User: The target is a MerR family transcriptional regulator from Actinomycetospora, possibly just one domain: MALERLDDPDHPTFGMGQAAELLEVTPAFLRSLDAAGLLSPARSAGGHRRYSRNQLDRVVALREMAEQGHTLASAAEILDLRADLAAEQARHARTRDERDTARDERDTALDERDTARNERDTALDERDTARGQVLLAPDD

The starting design is a 93-residue minibinder: SDGKTVTIEVDKNGKVTSIKIDDETFEPDDITKLSNEDQKLVMAEGTKLLAPELGEEGGKELLAELAEVEKISPTELLLFIRIMEEHAAARAQ

In silico complex, binder last:
């Protein structure tokens, strides 16, 4: 369980001090993002902010877009839209995979049915041939 | 701080118009030219304006955290001004 949380980029693992150190910003900066609605970190039981890896990446992206001339409002909206699109694309890919799997299973079942049908037809032909041979059995 | 008074002025459109430290008035972009100590005071005051729920104790903790920082990058300082403007603009709607 603990190792699985370390691999989850949405799990809120990092405290404010750790996040500030990793991002090379001040804790005041991180608090300002929260206050302005640009980042919404989770709270621990003690009320302390916890940041996920995806939230750290969001801070980096906001900073980069602002340096490129975006307003912070526009940057946040673009990042939210990108996240929404990525989620929709992931859902679409899973639906296609499920359909492809179902199609493959159906095709396999049809092949097995055709094989069984051919085996039955062969057995019927062999029976009919044997029946004909009995009827024509020589007497010697 | 050494008892300095910091005031951040914002117009009705959400734009930060000036930073006042005691009797001196600075343009917002001049934050990068202030001393490290004055920069920290401006950030602490701005954050208290953004998050009034910090209270007096939260403000002291914030200043203590900033005291451990050797230097705040110019990029962070300028972005902080823009964050204050974003907050103010959201309230004006």
């Amino acid at each position: 369980m603990a190792l699985e949380r370390l691999d989850d980029p949405d799990h809120p693992t990092f405290g404010m001090g750790q996040a500030a150190e990793l991002l090379e910003v001040t804790p005041a900066f991180l608090r300002s993002l929260d206050a302005a609605g640009l980042l919404s970190p989770a709270r621990s039981a003690g009320g302390h902010r916890r940041y996920s890896r995806n939230q750290l990446d969001r801070v980096v992206a906001l900073r980069e877009m602002a340096e490129q001339g975006h307003t912070l409002a526009s940057a946040a909206e673009i990042l939210d839209l990108r996240a929404d699109l990525a989620a929709e694309q992931a859902r679409h890919a899973r639906t296609r995979d499920e359909r492809d799997t179902a199609r493959d299973e159906r095709d396999t079942a049809l092949d097995e049915r055709d094989t069984a049908r051919n085996e039955r037809d062969t057995a019927l032909d062999e029976r009919d041939t044997a029946r004909g041979q009995v009827l024509l059995a020589p007497d010697d | 701080s050494d008892g300095k008074t910091v005031t951040i002025e914002v117009d009705k459109n959400g734009k930060v118009t000036s930073i006042k430290i005691d009797d001196e008035t600075f343009e917002p972009d001049d934050i990068t030219k202030l001393s490290n100590e004055d920069q920290k005071l401006v950030m602490a005051e701005g954050t208290k304006l953004l998050a009034p729920e910090l209270g007096e104790e939260g403000g002291k903790e914030l200043l203590a955290e900033l005291a451990e920082v050797e230097k705040i990058s110019p990029t962070e300082l300028l972005l902080f001004i823009r964050i204050m403007e974003e907050h103010a603009a959201a309230r004006a709607q």

How does it sit on the target?

Expert: Every structure and outcome here reflects a computed view of the interface, with no laboratory measurement behind it. Binder helices 2 and 3 meet the target helix carrying Ala28, Phe29, Arg31 and Ser32, with binder Glu65 forming a salt bridge to Arg31. On binder helix 4, Glu76 hydrogen-bonds to target Thr26, Leu79 and Ile83 lie against target Phe29, and Arg82 reaches the target backbone at Ala66 and His70.

User: What happens with Ala51→Pro and Ile83→Glu in the binder?

Expert: This mutant is strongly disfavored by the calculation, which finds no reliable placement for it. Loop residue Ala51 only grazes target Ala35, whereas Ile83 nestles among target Phe29, Ser32, Leu33 and Leu72. Burying a charge in that mostly oily patch is probably costly, though proline may also distort the loop.

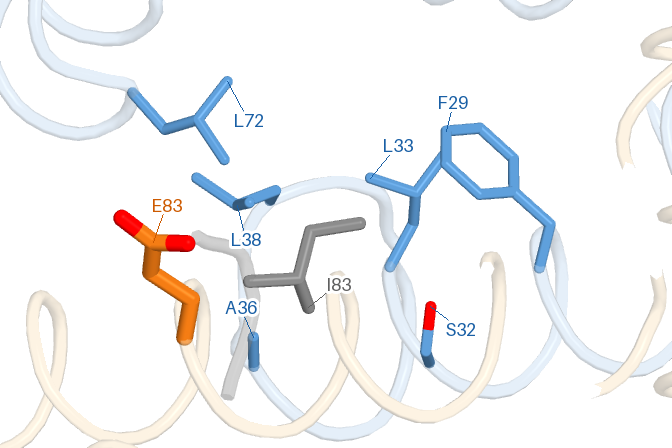
Ile83→Glu overlaid on the parent's pose near target Phe29, Leu33 and Leu72, with the old side chain gray, the new one orange and target residues blue. In every panel, a dashed line is a polar contact in that particular model; the text follows the consensus of the predictions, so the two can differ.

User: How about Val69→Met with Arg82→Gln?

Expert: The pair comes out far behind in the prediction. Met69 keeps valine's loop contact with target Thr26, but Gln82 rests against target Leu72 and gives up arginine's backbone hydrogen bonds, perhaps because it is shorter. Binder Met43 also loses target Phe29, while binder Leu66 and Ile72 lose Thr26.

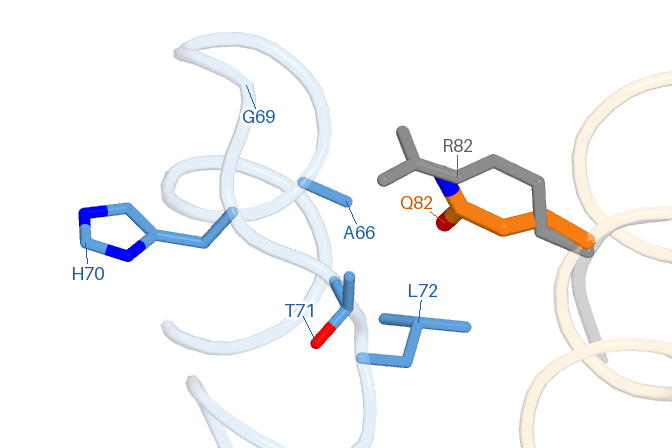
Arg82→Gln beside target Ala66, His70 and Leu72.

User: And Gly58→Glu with Phe80→Ser?

Expert: They are predicted to diminish binding sharply, leaving the binding mode uncertain. Gly58, on helix 3, has no lasting target contact, while Phe80, on helix 4, covers target Ser32. Serine cannot replace the ring's broad surface, a plausible cause that this pair alone cannot establish.

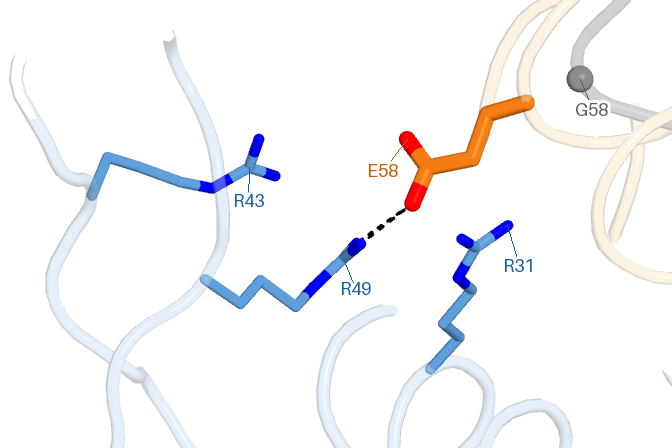
Gly58→Glu near target Arg31, Arg43 and Arg49.

User: What about Phe80→Thr and Arg82→His?

Expert: The calculation heavily disfavors them and yields no dependable pose. Threonine offers much less surface to target Ser32, and histidine may be too short for arginine's bonds to target Ala66 and His70.

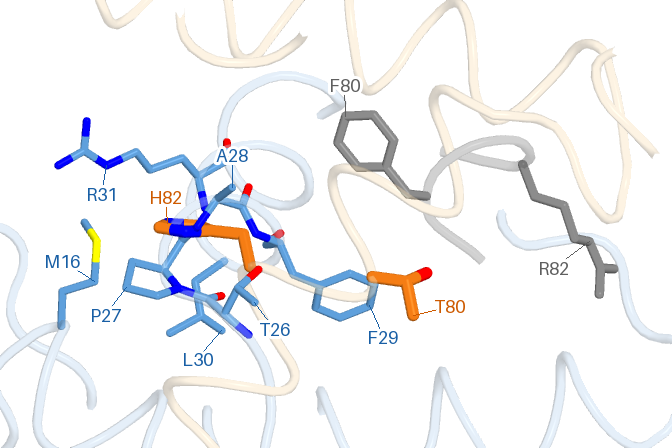
Phe80→Thr and Arg82→His overlaid on the parent's pose, with target residues including Thr26, Phe29 and Arg31.

User: How do Leu54→Tyr and His87→Leu fare?

Expert: They come out well behind in the prediction, with no settled pose. Loop residue Leu54 just brushes target Arg31, while His87, on helix 4, touches target Ala36 and hydrogen-bonds to the Ala35 backbone. Leucine's side chain cannot make that bond, and tyrosine may crowd the loop.

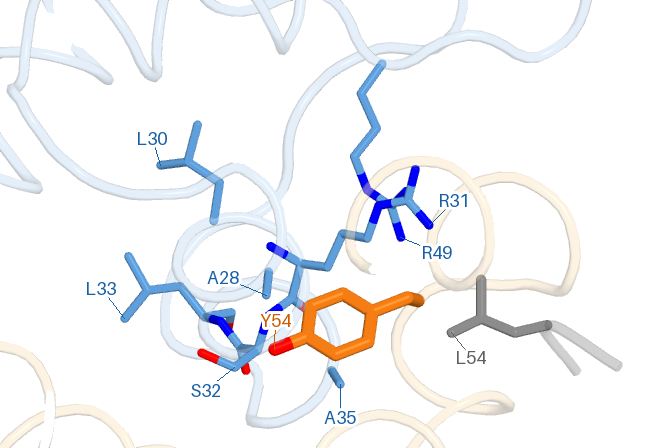
Leu54→Tyr overlaid on the parent's pose near target Arg31, Ser32 and Ala35.

User: What do Glu45→Lys and Leu78→Ala do?

Expert: They are predicted to boost binding, so this mutant becomes the parent sequence. Neither position, on helices 2 and 4 respectively, holds a steady target contact before or after. Elsewhere, binder Glu86 trades its packing against target Ala73 for contact with Thr71 and hydrogen bonds to the backbone of Leu72 and Ala73. Binder Thr75 loses target Arg63, and binder His87 loses its bond to Ala35. Helix 4 may be settling differently, but the contacts do not show which mutation is responsible.

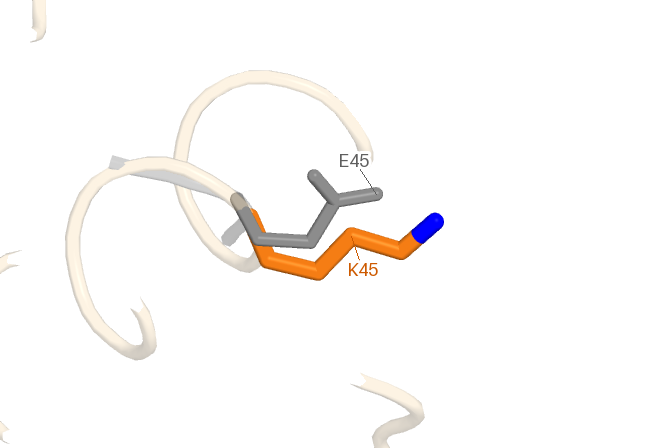
Glu45→Lys, with no target residue close enough to draw.

User: What about Glu65→Tyr with Arg82→Ile?

Expert: This combination is strongly disfavored by the calculation, and its position on the target is unresolved. Tyrosine removes the helix 3 charge that pairs with target Arg31, and isoleucine has no side-chain donors for the target backbone at Ala66 and His70. Either loss could matter.

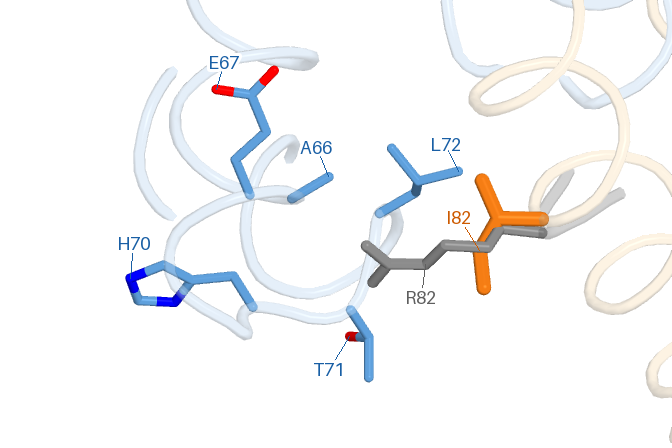
Arg82→Ile overlaid on the parent's pose near target Ala66 and His70.

User: And Leu62→Phe with Ile83→Val?

Expert: The mutant falls far behind in the prediction, without a trustworthy pose. Leu62, on helix 3, sits against target Ala28, where a rigid ring may not fit. Valine is a carbon smaller than isoleucine and may underfill the patch around target Phe29.

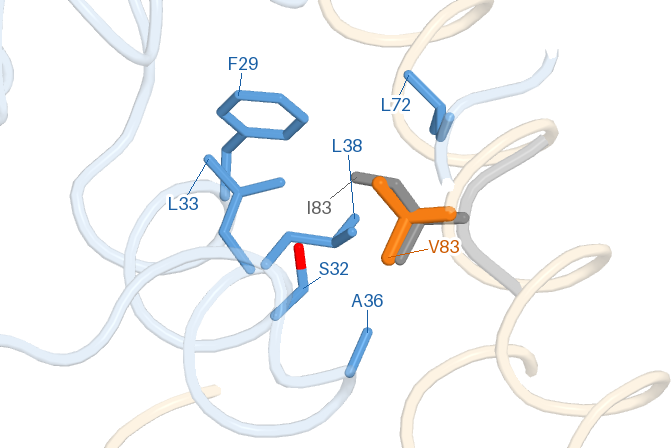
Ile83→Val among target Phe29, Leu33, Leu38 and Leu72.

User: How about Thr47→Gln and Leu50→Ser?

Expert: A large drop in binding is predicted, and no clear arrangement emerges. Both lie on helix 2, where Thr47 now only skims target Ala28 and Arg31, and Leu50 leans on target Ser32. Replacing leucine with a small polar residue probably thins that packing, though glutamine could contribute too.

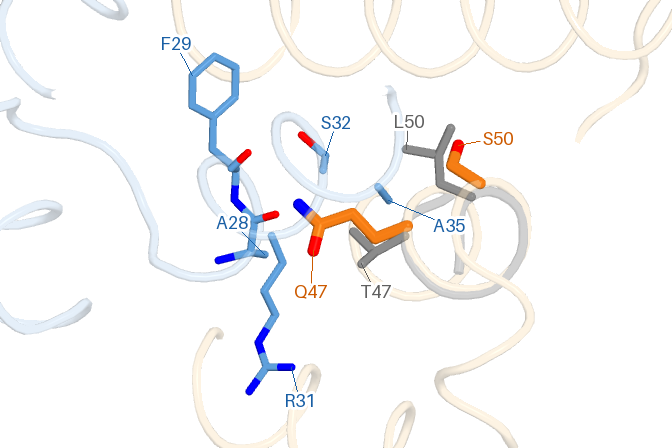
Thr47→Gln and Leu50→Ser overlaid on the parent's pose near target Ala28, Arg31 and Ser32.

User: What happens with Glu65→Trp and Arg82→Asn?

Expert: The calculation disfavors them by a wide margin and cannot place the binder with confidence. Tryptophan brings bulk but no charge for target Arg31. Asparagine can donate hydrogen bonds, but probably cannot reach target Ala66 and His70 as arginine does.

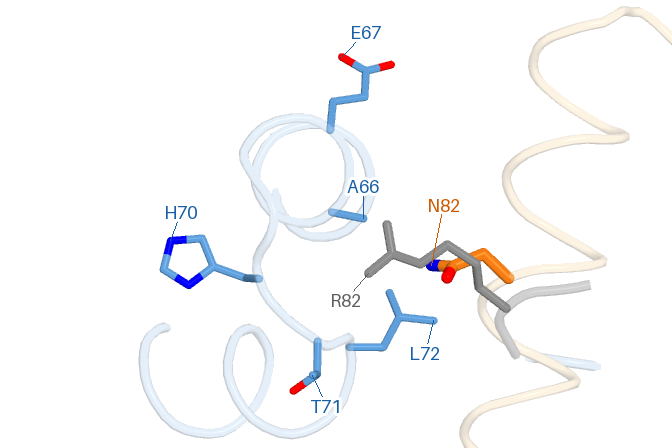
Arg82→Asn overlaid on the parent's pose near target Ala66 and His70.

User: And Leu66→Thr with Glu86→Met?

Expert: These are predicted to diminish binding greatly, and the pose becomes doubtful. Leu66, on helix 3, contacts target Thr26 and Ala28, which the shorter threonine may miss. Methionine lacks the carboxylate with which Glu86 can accept hydrogen bonds from the target backbone at Leu72 and Ala73.

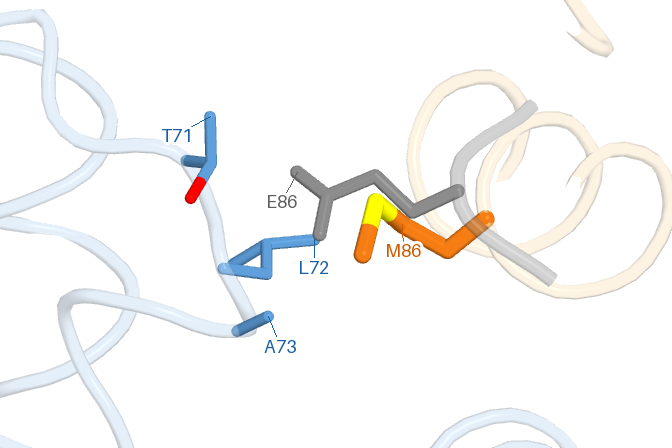
Glu86→Met overlaid on the parent's pose beside target Thr71, Leu72 and Ala73.

User: What about Gly58→Glu with Thr75→Glu?

Expert: This mutant comes out ahead in the prediction and becomes the parent sequence. Where glycine had no steady contact, Glu58 forms salt bridges with target Arg31 and with Arg49 on a target strand. On helix 4, Thr75 hardly reached target Glu67, whereas Glu75 pairs with target Arg63. Both put negative charge beside arginines, which likely explains the gain, though their shares are unknown. This also points to Phe80→Ser as the trouble in the earlier Gly58→Glu mutant, albeit in a different parent sequence.

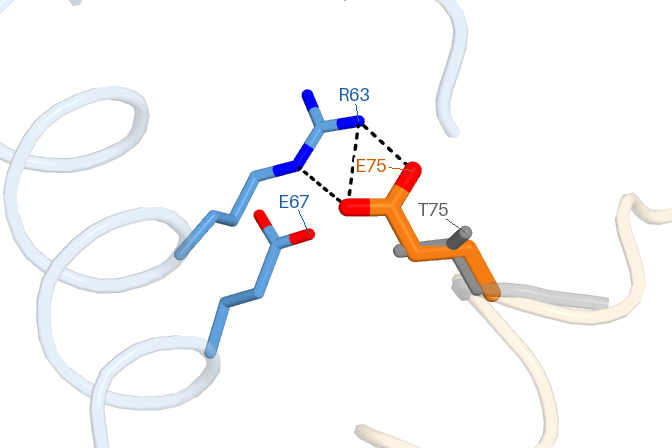
Thr75→Glu beside target Arg63 and Glu67.

User: How do Leu54→Ile and His87→Met fare?

Expert: They are heavily disfavored by the calculation, with no convincing pose. In this parent sequence, Leu54 has no steady target contact and His87 merely grazes target Ala35 and Ala36. Such faint contacts do not explain so large a drop.

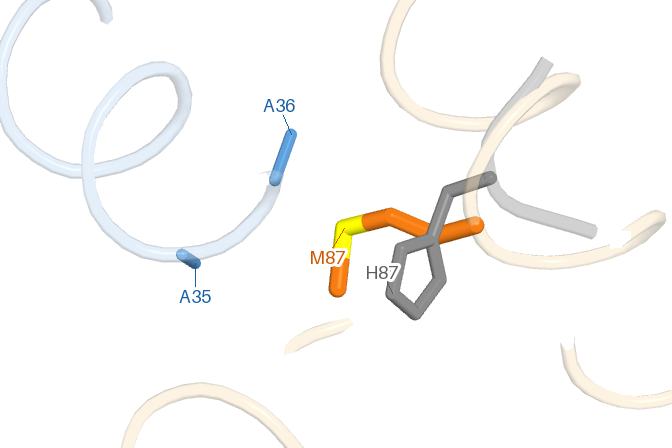
His87→Met near target Ala35 and Ala36.

User: And Thr47→Pro with Arg82→Asn?

Expert: The prediction puts them far behind and leaves the placement unclear. Thr47 only skims target Ala28 and Arg31, but proline lacks a backbone NH and could disrupt helix 2. Asparagine again removes the long side chain that reaches target Ala66 and His70.

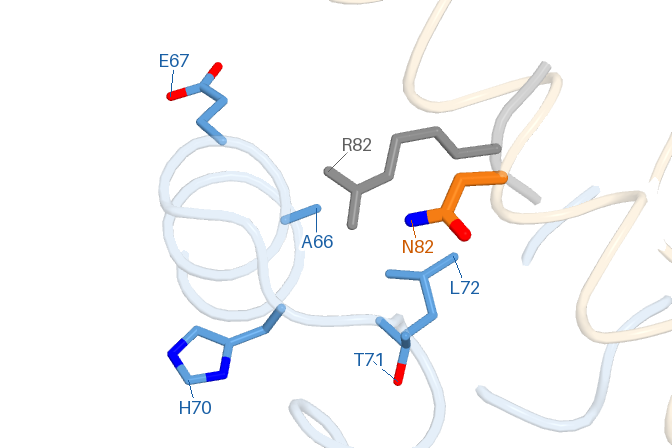
Arg82→Asn near target Ala66, Glu67 and His70.

User: What do Glu58→Gln and Leu66→Phe do?

Expert: They are predicted to diminish binding substantially, and no firm pose remains. Glutamine keeps glutamate's shape but lacks the charge for salt bridges with target Arg31 and Arg49. Phenylalanine may also fit poorly where Leu66 meets target Ala28.

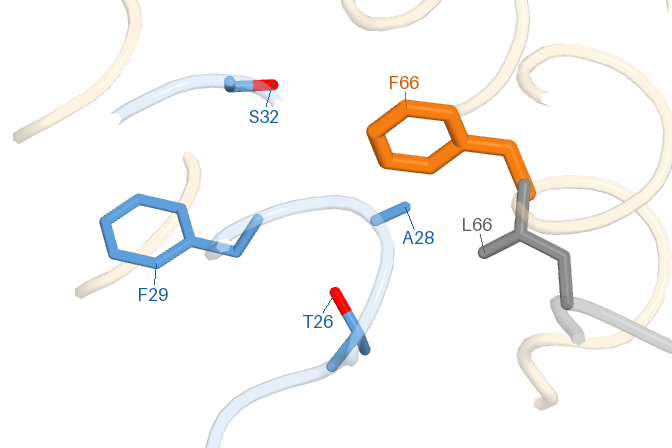
Leu66→Phe near target Thr26, Ala28 and Phe29.

User: How about Glu65→Ala with Ile83→Val?

Expert: This mutant comes out behind in the prediction, though less severely. Ala65 still touches target Pro27 but loses the salt bridge to Arg31. Val83 keeps target Leu72 and picks up Ser32, while letting go of Phe29, Leu33 and Leu38. Other contacts appear, with binder Thr47 bonding to the target Ala28 backbone, binder Leu62 meeting Pro27 and binder Phe80 meeting Phe29, but they apparently do not compensate.

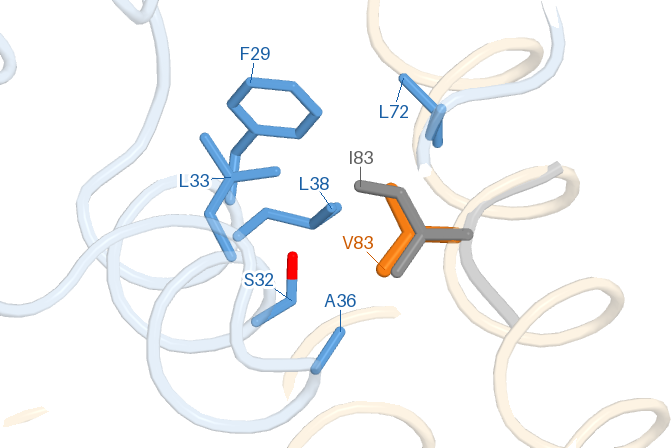
Ile83→Val among target Phe29, Ser32, Leu33 and Leu72.

User: And Glu61→Leu with Leu66→Tyr?

Expert: The calculation strongly disfavors them. Glu61, on helix 3, forms a salt bridge with target Arg31 in the parent sequence, while Leu61 makes no lasting contact. Tyr66 retains target Ala28, binder Leu62 gains Arg31, and binder Glu65 loses Pro27. The missing charge is a likely cost, though tyrosine's bulk may also shift the helix.

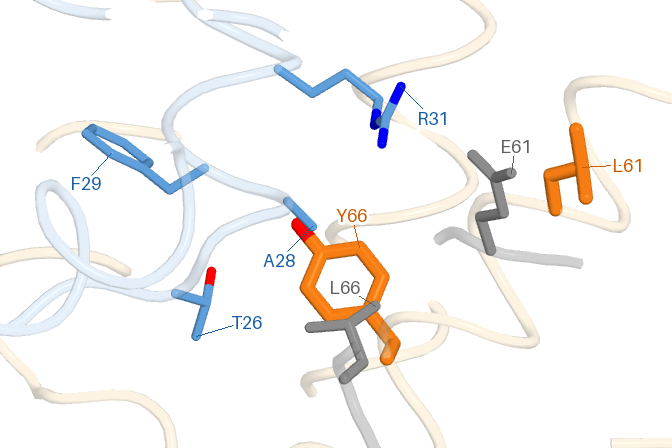
Leu66→Tyr and Glu61→Leu near target Thr26, Ala28 and Arg31.

User: What about Glu75→Leu and Glu76→Tyr?

Expert: They are predicted to diminish binding steeply, with no reliable docking. Leucine cannot form the salt bridge to target Arg63. Glu76 fits against target Val25, Thr26 and Phe29 and hydrogen-bonds to both the backbone and side chain of Thr26, an arrangement tyrosine is unlikely to reproduce.

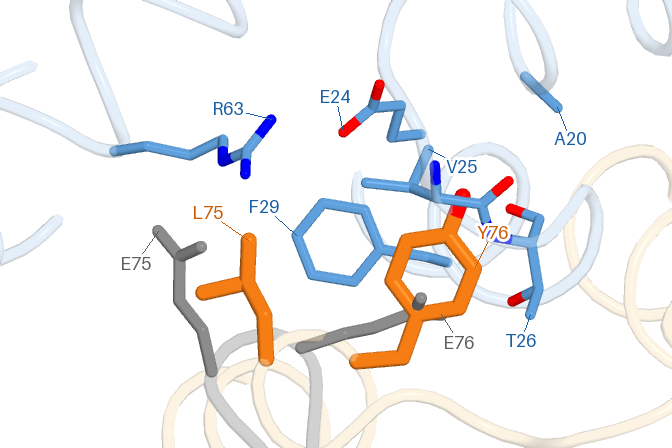
Glu76→Tyr and Glu75→Leu overlaid on the parent's pose near target Val25, Thr26, Phe29 and Arg63.

User: Which design is best overall?

Expert: The one carrying Glu45→Lys, Gly58→Glu, Thr75→Glu and Leu78→Ala comes out far ahead of the start in the prediction, with a confidently modelled interface.

Its sequence is: SDGKTVTIEVDKNGKVTSIKIDDETFEPDDITKLSNEDQKLVMAKGTKLLAPELGEEEGKELLAELAEVEKISPEELALFIRIMEEHAAARAQ

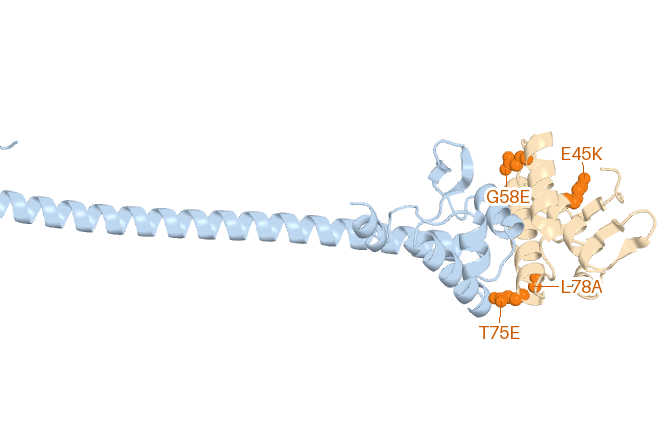
The final complex, with the target pale blue, the binder pale orange and side chains that differ from the start as orange spheres.

User: So what does this target want from a binder?

Expert: The predictions favor a nonpolar center bordered by charged residues, although paired mutations leave each position's role an inference. In the center, binder Met43, Leu79 and Ile83 surround target Phe29, with Ile83 also reaching Leu33, Leu38 and Leu72. Binder Leu62 and Leu66 suit target Ala28, while binder Leu50 and Phe80 cover Ser32.

Around that center, they favor binder glutamates at 58, 61 and 65 for target Arg31, with Glu58 also reaching Arg49, and at 75 for target Arg63. Hydrogen bonds come from binder Glu76 to target Thr26, binder Arg82 to the backbone of Ala66 and His70, and binder Glu86 to the backbone of Leu72 and Ala73.

The predictions argue against neutralizing those glutamates, shortening Arg82, shrinking Leu50, Phe80 or Ile83, burying a charge at 83, or putting aromatic rings at 62 or 66.